User: An isoleucine sits among lysines and arginines at this site on a bacterial FHA domain-containing protein. How does a 64-residue minibinder meet it?

Target: MAKLIFNYPFMRREYDLEKFDKNEIYVGRIEKNDITIPDYKLFKKLPVADQRFYAKDLIKVSRVHAKFTKQRNKWFIEDVGTKGVGSNYGTFVNEARLEVFKQYLLQNNDKIKFGPINCAFVEGTEE

Starting binder: GEEEFVKRFLNDPEVLVEVYEVAPDDPELFNFLVEYMEGDVEEEEFARRAYKLVKKVKARRAQQ

Backbone model:
């Protein structure tokens, strides 16, 4: 199994990467992505004060930010950005900024940031 | 003016942060910002209307 774990009221707690049934999973701010940051149904249910508070960071997630790629039963992450020049505020794994368009092999418990938005990558034996 | 703002917005991601800093003072602007965030509004359209709304908010602040 391979999952992303978020701890924000505007995201689901878990996103199972295997459930998208495809080998490339896009993440970004706009709805054409497979995973949106924020999940707009959850975000819009928050009190307006909370929406305003979180919007400060959410505007720093690119419209299309990063993608996850499955190859040979391994997962990679890559900063792609909206206009082919990478994300505006970066993709980070364990506090190290990824080189744009270079795949990084994810390891269990890697900490990922899309701009200022954090999640954890968790993988293990198929269950 | 508007055209200069639109050029700045399209070329500098910090301009969106400038709009955010004003948006809490005006529900119309904040609601429009959220529409833009989710992709319902194209970049240039957002920039043009945001410019006008930011000017309105700043004019209101100057009277207080």
């Amino acid at each position: 199994m391979a999952k992303l774990i978020f701890n924000y009221p505007f995201m689901r707690r878990e996103y199972d990467l295997e459930k998208f049934d495809k080998n490339e999973i896009y993440v970004g701010r706009i709805e054409k992505n497979d995973i949106t940051i924020p999940d707009y149904k959850l975000f819009k249910k928050l009190p307006v004060a909370d929406q305003r508070f979180y919007a400060k960071d959410l505007i720093k997630v690119s419209r299309v930010h990063a993608k996850f790629t499955k190859q040979r039963n391994k997962w990679f992450i890559e900063d792609v950005g909206t206009k082919g020049v990478g994300s505006n505020y970066g993709t980070f794994v364990n506090e190290a900024r990824l080189e744009v368009f270079k795949q990084y092999l994810l390891q269990n418990n890697d900490k990922i940031k899309f701009g200022p938005i954090n999640c954890a990558f968790v993988e293990g034996t198929e269950e | 003016g508007e055209e200069e703002f639109v050029k700045r917005f399209l070329n500098d991601p910090e301009v969106l942060v400038e709009v955010y800093e004003v948006a809490p003072d005006d529900p119309e602007l904040f609601n429009f910002l959220v529409e833009y965030m989710e992709g319902d509004v194209e970049e240039e359209e957002f920039a043009r209307r945001a410019y006008k709304l930011v000017k309105k908010v700043k004019a209101r602040r100057a009277q207080q």

Model: That is target I59, which lies on a helix and touches binder L16, Y20 and M37. Binder helices 2 and 3 make most of the contacts, reaching both helices and loops of the target. Every structure and binding effect described here is computed, not measured.

User: What does E38→K do in binder helix 3?

Model: It gives a better predicted binder, which becomes the parent, the design that new swaps build on. Position 38 keeps its backbone hydrogen bond with target E31 and its contact with target Y40. Lysine trades a salt bridge to target K44 for a like-charge pairing, but rests against E31 where glutamate brings a repelling charge. Suiting E31 appears to matter more.

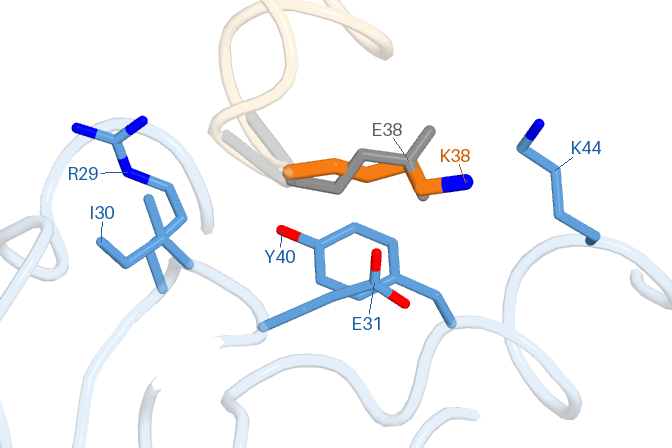
E38→K is shown near target E31, Y40 and K44, with the old side chain gray, the new one orange and target residues blue. Throughout, dashed lines are the polar contacts of just the one model drawn; some don't hold up in repeat predictions, and the text doesn't count them.

User: And E14→M + L16→V in helix 2?

Model: This mutant is a far poorer predicted binder. Methionine touches target K60, N88 and Y89 but loses glutamate's hydrogen bond to Y89, while the shorter valine hardly reaches target I59. Either loss could be responsible.

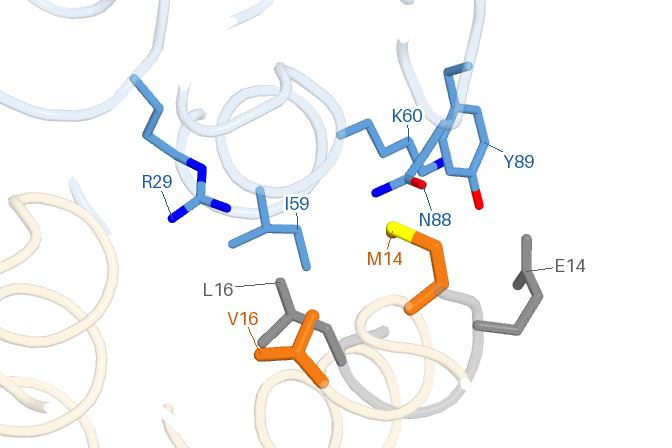
E14→M + L16→V is shown with target I59, K60, N88 and Y89.

User: What about Y20→V + P24→Q, further along that helix?

Model: The pair makes a better predicted binder, and both swaps carry forward. Valine keeps tyrosine's contacts with target A55, K56 and I59, though not its hydrogen bond to the backbone of target R52. Where proline only grazes R52, glutamine hydrogen-bonds with it through both backbone and side chain, and lies against it and K56. That plausibly outweighs the loss, but neither swap is isolated.

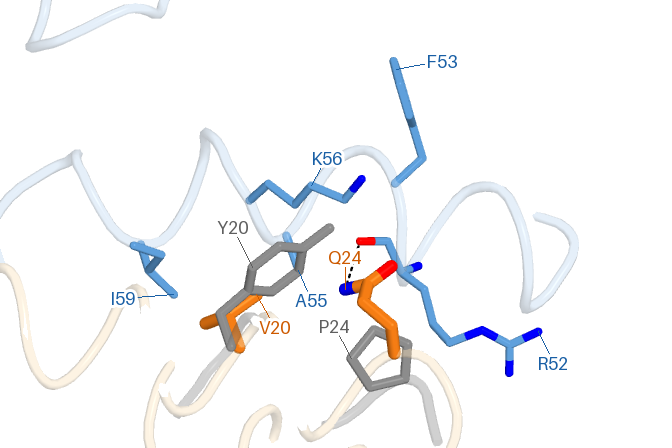
Y20→V + P24→Q appears beside target R52, A55, K56 and I59.

User: How does E14→S + L16→F fare?

Model: It is a much poorer predicted binder than the parent. Serine loses the hydrogen bond to target Y89 and finds no lasting contact, while phenylalanine still meets target I59. Binder E43 also loses its salt bridge to target R63. Both mutants replacing E14 suffer, which hints that its bond matters.

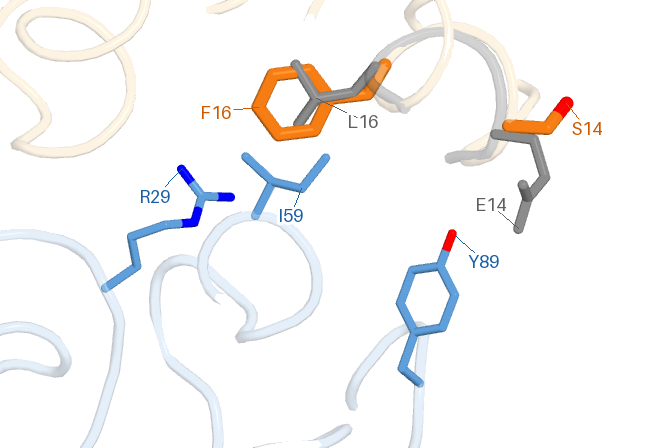
E14→S + L16→F is drawn with target R29, I59 and Y89.

User: What happens with P13→G, early in helix 2?

Model: The result is a poorer predicted binder. Proline's ring sits against target loop residues N88 and Y89, whereas glycine only brushes Y89. Lost packing or a looser helix could account for it.

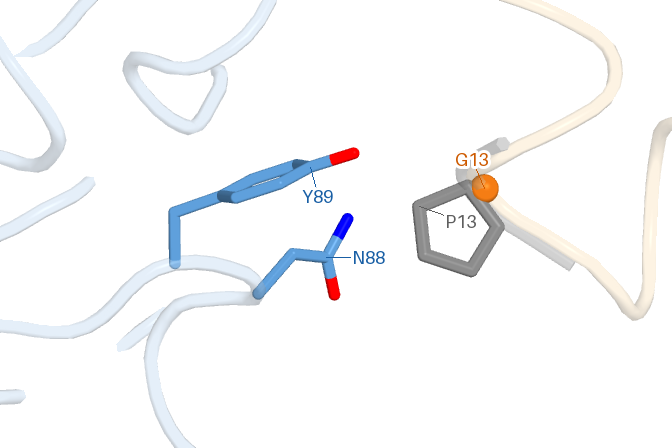
P13→G is shown beside target N88 and Y89.

User: And F30→I + V34→E in helix 3?

Model: That is a far poorer predicted binder. In the parent, F30 lies against target Q51, R52 and A55, and V34 against target F43. The mutant cannot be placed reliably, so its contacts are unknown. Removing an aromatic ring and putting a charge beside F43 could each be costly.

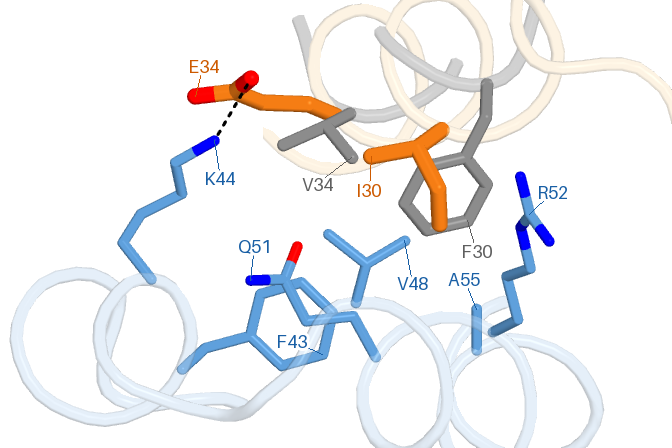
F30→I + V34→E appears with target F43, Q51, R52 and A55.

User: What about F30→L + E43→D, in helices 3 and 4?

Model: This too is a much poorer predicted binder. Leucine retains target R52 but loses Q51 and A55. The shorter aspartate scarcely reaches target R63, although binder E42 takes over the salt bridge. That compensation points toward the missing ring as the cause, without proving it.

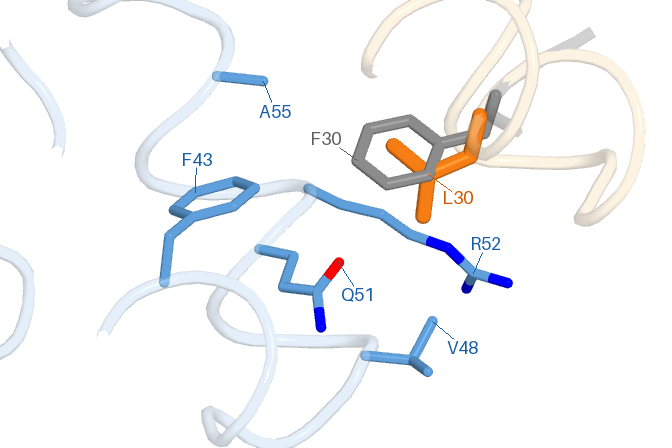
F30→L is drawn among target Q51, R52 and A55.

User: And F30→N alone?

Model: By itself it makes a far poorer predicted binder. The small, polar asparagine also keeps only target R52. Binder V20 loses touch with target K56, and binder Q24 loses its bond to the R52 backbone. The phenyl ring seems both to cover this patch and to steady nearby contacts.

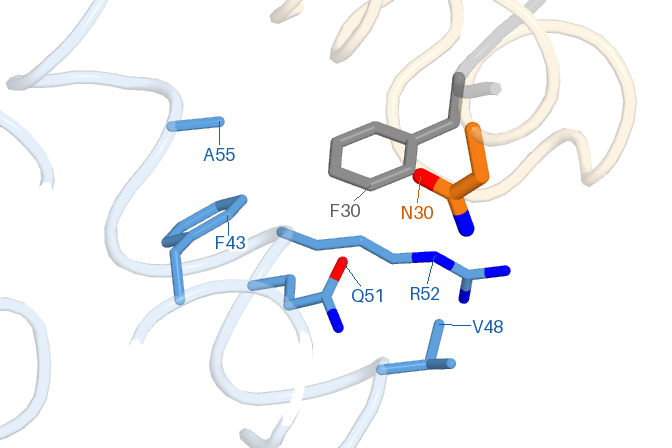
F30→N is shown with target Q51, R52 and A55.

User: What does P13→A do?

Model: It yields a comparable predicted binder, and the parent keeps proline. Alanine preserves the contacts with target N88 and Y89. Set beside glycine, this suggests that a small nonpolar side chain is enough, with or without the ring.

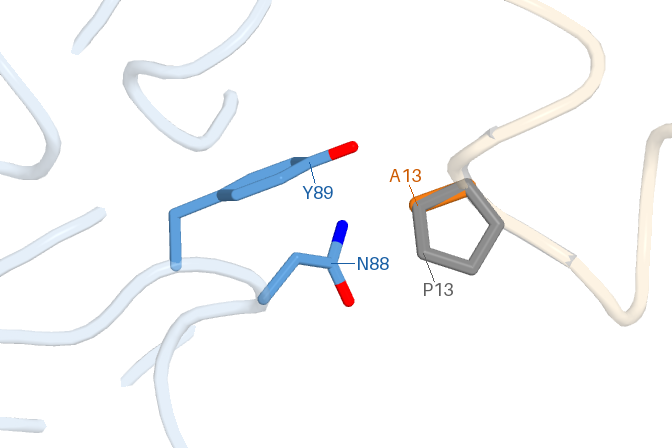
P13→A appears next to target N88 and Y89.

User: How about L16→M + M37→I, in helices 2 and 3?

Model: Together they give a far poorer predicted binder. Position 16 still touches target I59. At 37, isoleucine gains contact with target A55 and a backbone bond to target R29, but stops nestling against R29 and L58. Neighboring binder K38 loses its hold on target E31. A branched side chain may fit badly where flexible methionine reaches, though the swaps are not separated.

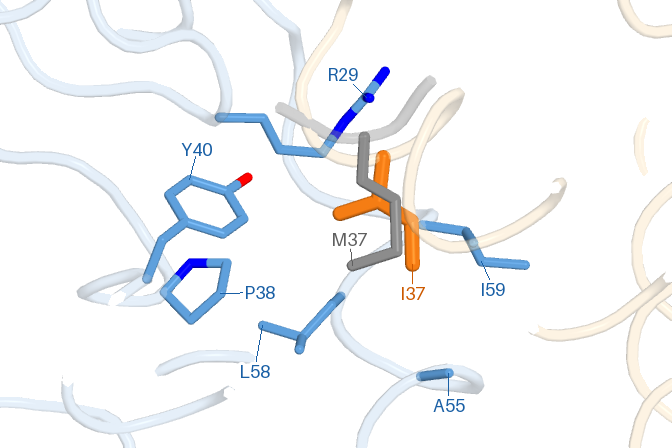
M37→I is drawn with target R29, Y40, A55, L58 and I59.

User: And L16→P?

Model: The mutant is about as good a predicted binder as the parent, which stays. Proline still meets target I59. Binder M37 loses I59, while binder P13 gains a backbone bond to target Y89 and binder V17 reaches target K60. Proline often disrupts helices, but may be tolerated this near the start of one.

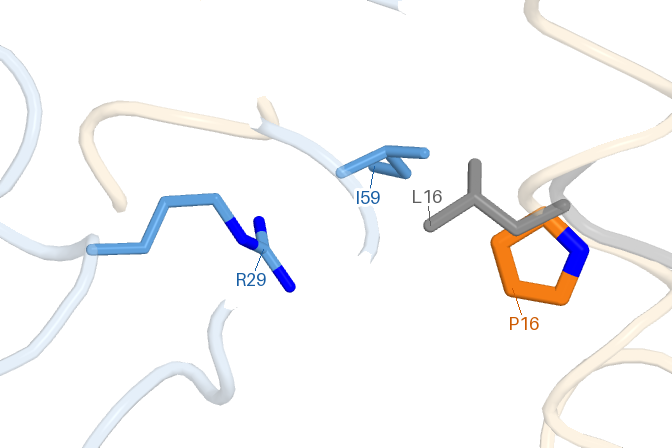
L16→P is shown near target R29 and I59.

User: What comes of M37→W + K38→Y?

Model: A much poorer predicted binder results. Tryptophan keeps methionine's packing partners and adds target A55, but the backbone bond to target Y40 disappears. Tyrosine keeps the contacts with target E31 and Y40, without lysine's charge. Binder D40 even gains salt bridges to target K32 and R63, so the contacts explain little. Bulk, the lost bond or the lost charge may be at fault.

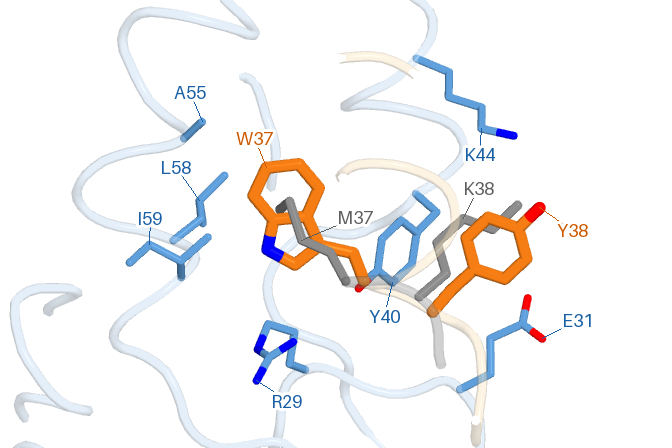
M37→W + K38→Y appears among target R29, E31, Y40, L58 and I59.

User: What about V20→Y + Q24→K?

Model: This is a better predicted binder and becomes the parent. The restored tyrosine regains its hydrogen bond to the backbone of target R52 while covering target A55, K56 and I59. Lysine keeps the bond from its own backbone to R52 but drops glutamine's other contacts. Pairing tyrosine with a backbone bond at 24, which the starting proline does not make, may be the advantage.

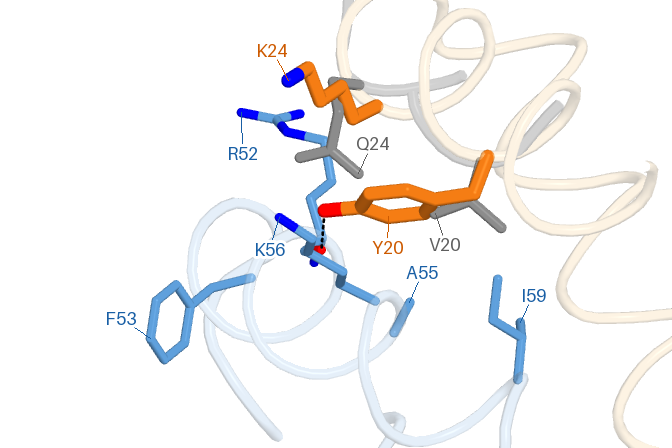
V20→Y + Q24→K is drawn beside target R52, A55, K56 and I59.

User: How does P13→D + Y20→I compare with that parent?

Model: It is a far poorer predicted binder. Aspartate hydrogen-bonds to target Y89 but gives up proline's snug fit against N88 and Y89, and binder E14 loses its own bond there. Isoleucine loses target I59 and the bond to target R52, and binder V34 parts from target F43. Either swap could drive the decline.

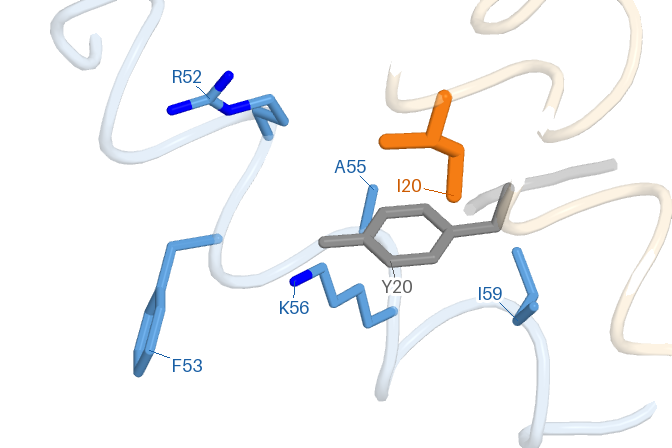
Y20→I is shown with target R52, A55, K56 and I59.

User: And P13→E + E21→D, both in helix 2?

Model: They make a poorer predicted binder. Glutamate leaves target N88 and Y89 for a salt bridge with target R29, and binder E14 again loses its bond to Y89. Position 21 gives up only a faint contact with target K56. An acid at 13 seems to unsettle its neighbor.

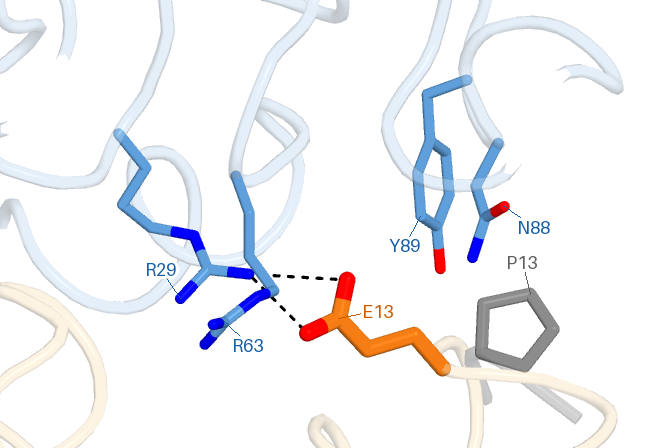
P13→E appears with target R29, N88 and Y89.

User: What does L16→F + E21→S do?

Model: As a predicted binder it is about level with the parent, so neither swap is kept. Phenylalanine maintains contact with target I59, and serine loses a glancing touch on target K56. The salt bridge from binder E43 to target R63 vanishes at no evident cost. This points to E14→S as the trouble in the earlier pairing with L16→F, although the parent differs.

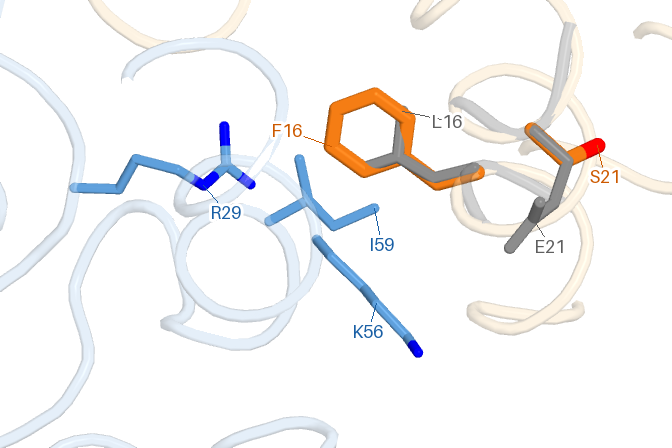
L16→F + E21→S is drawn near target R29, K56 and I59.

User: And Y20→A + E35→K, in helices 2 and 3?

Model: That mutant is a poorer predicted binder. Alanine loses target R52, A55 and K56 and only skims I59, which binder V17 now touches. Position 35 has no stable target contact in either form, so the missing tyrosine is the likelier cause.

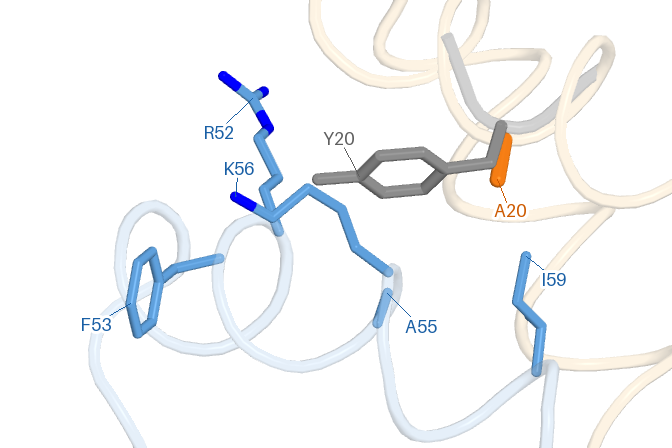
Y20→A is shown beside target R52, A55, K56 and I59.

User: Which design comes out best overall?

Model: The current parent, a far better predicted binder than the start, with a confidently modelled interface. Its net swaps are P24→K + E38→K, since position 20 returns to tyrosine.

Final binder: GEEEFVKRFLNDPEVLVEVYEVAKDDPELFNFLVEYMKGDVEEEEFARRAYKLVKKVKARRAQQ

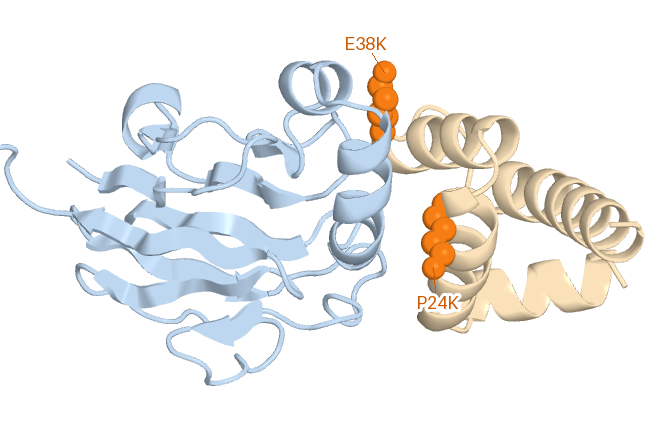
The whole final complex is shown with the target pale blue, the binder pale orange and side chains that differ from the start as orange spheres.

User: What does this target want from a binder?

Model: The predictions favor nonpolar cover for the target's helical surface from Q51 to I59, bordered by hydrogen bonds. On the binder, that means phenylalanine at 30 and, judging from paired swaps, flexible methionine at 37 and a nonpolar residue at 34 against target F43. Tyrosine suits 20, though valine serves alongside Q24, and position 24 does well when its backbone bonds to target R52.

Toward the target's loops, they favor lysine at 38 beside target E31, proline or alanine at 13 against target N88 and Y89, and probably glutamate at 14 to bond with Y89. Binder positions 16 and 21 look more tolerant, and the salt bridge to target R63 appears dispensable.

They disfavor glycine or acids at 13, smaller side chains at 30 and, less certainly, alanine or isoleucine at 20 and branched or bulky residues at 37. New salt bridges elsewhere do not rescue predicted binding in mutants that disturb these positions.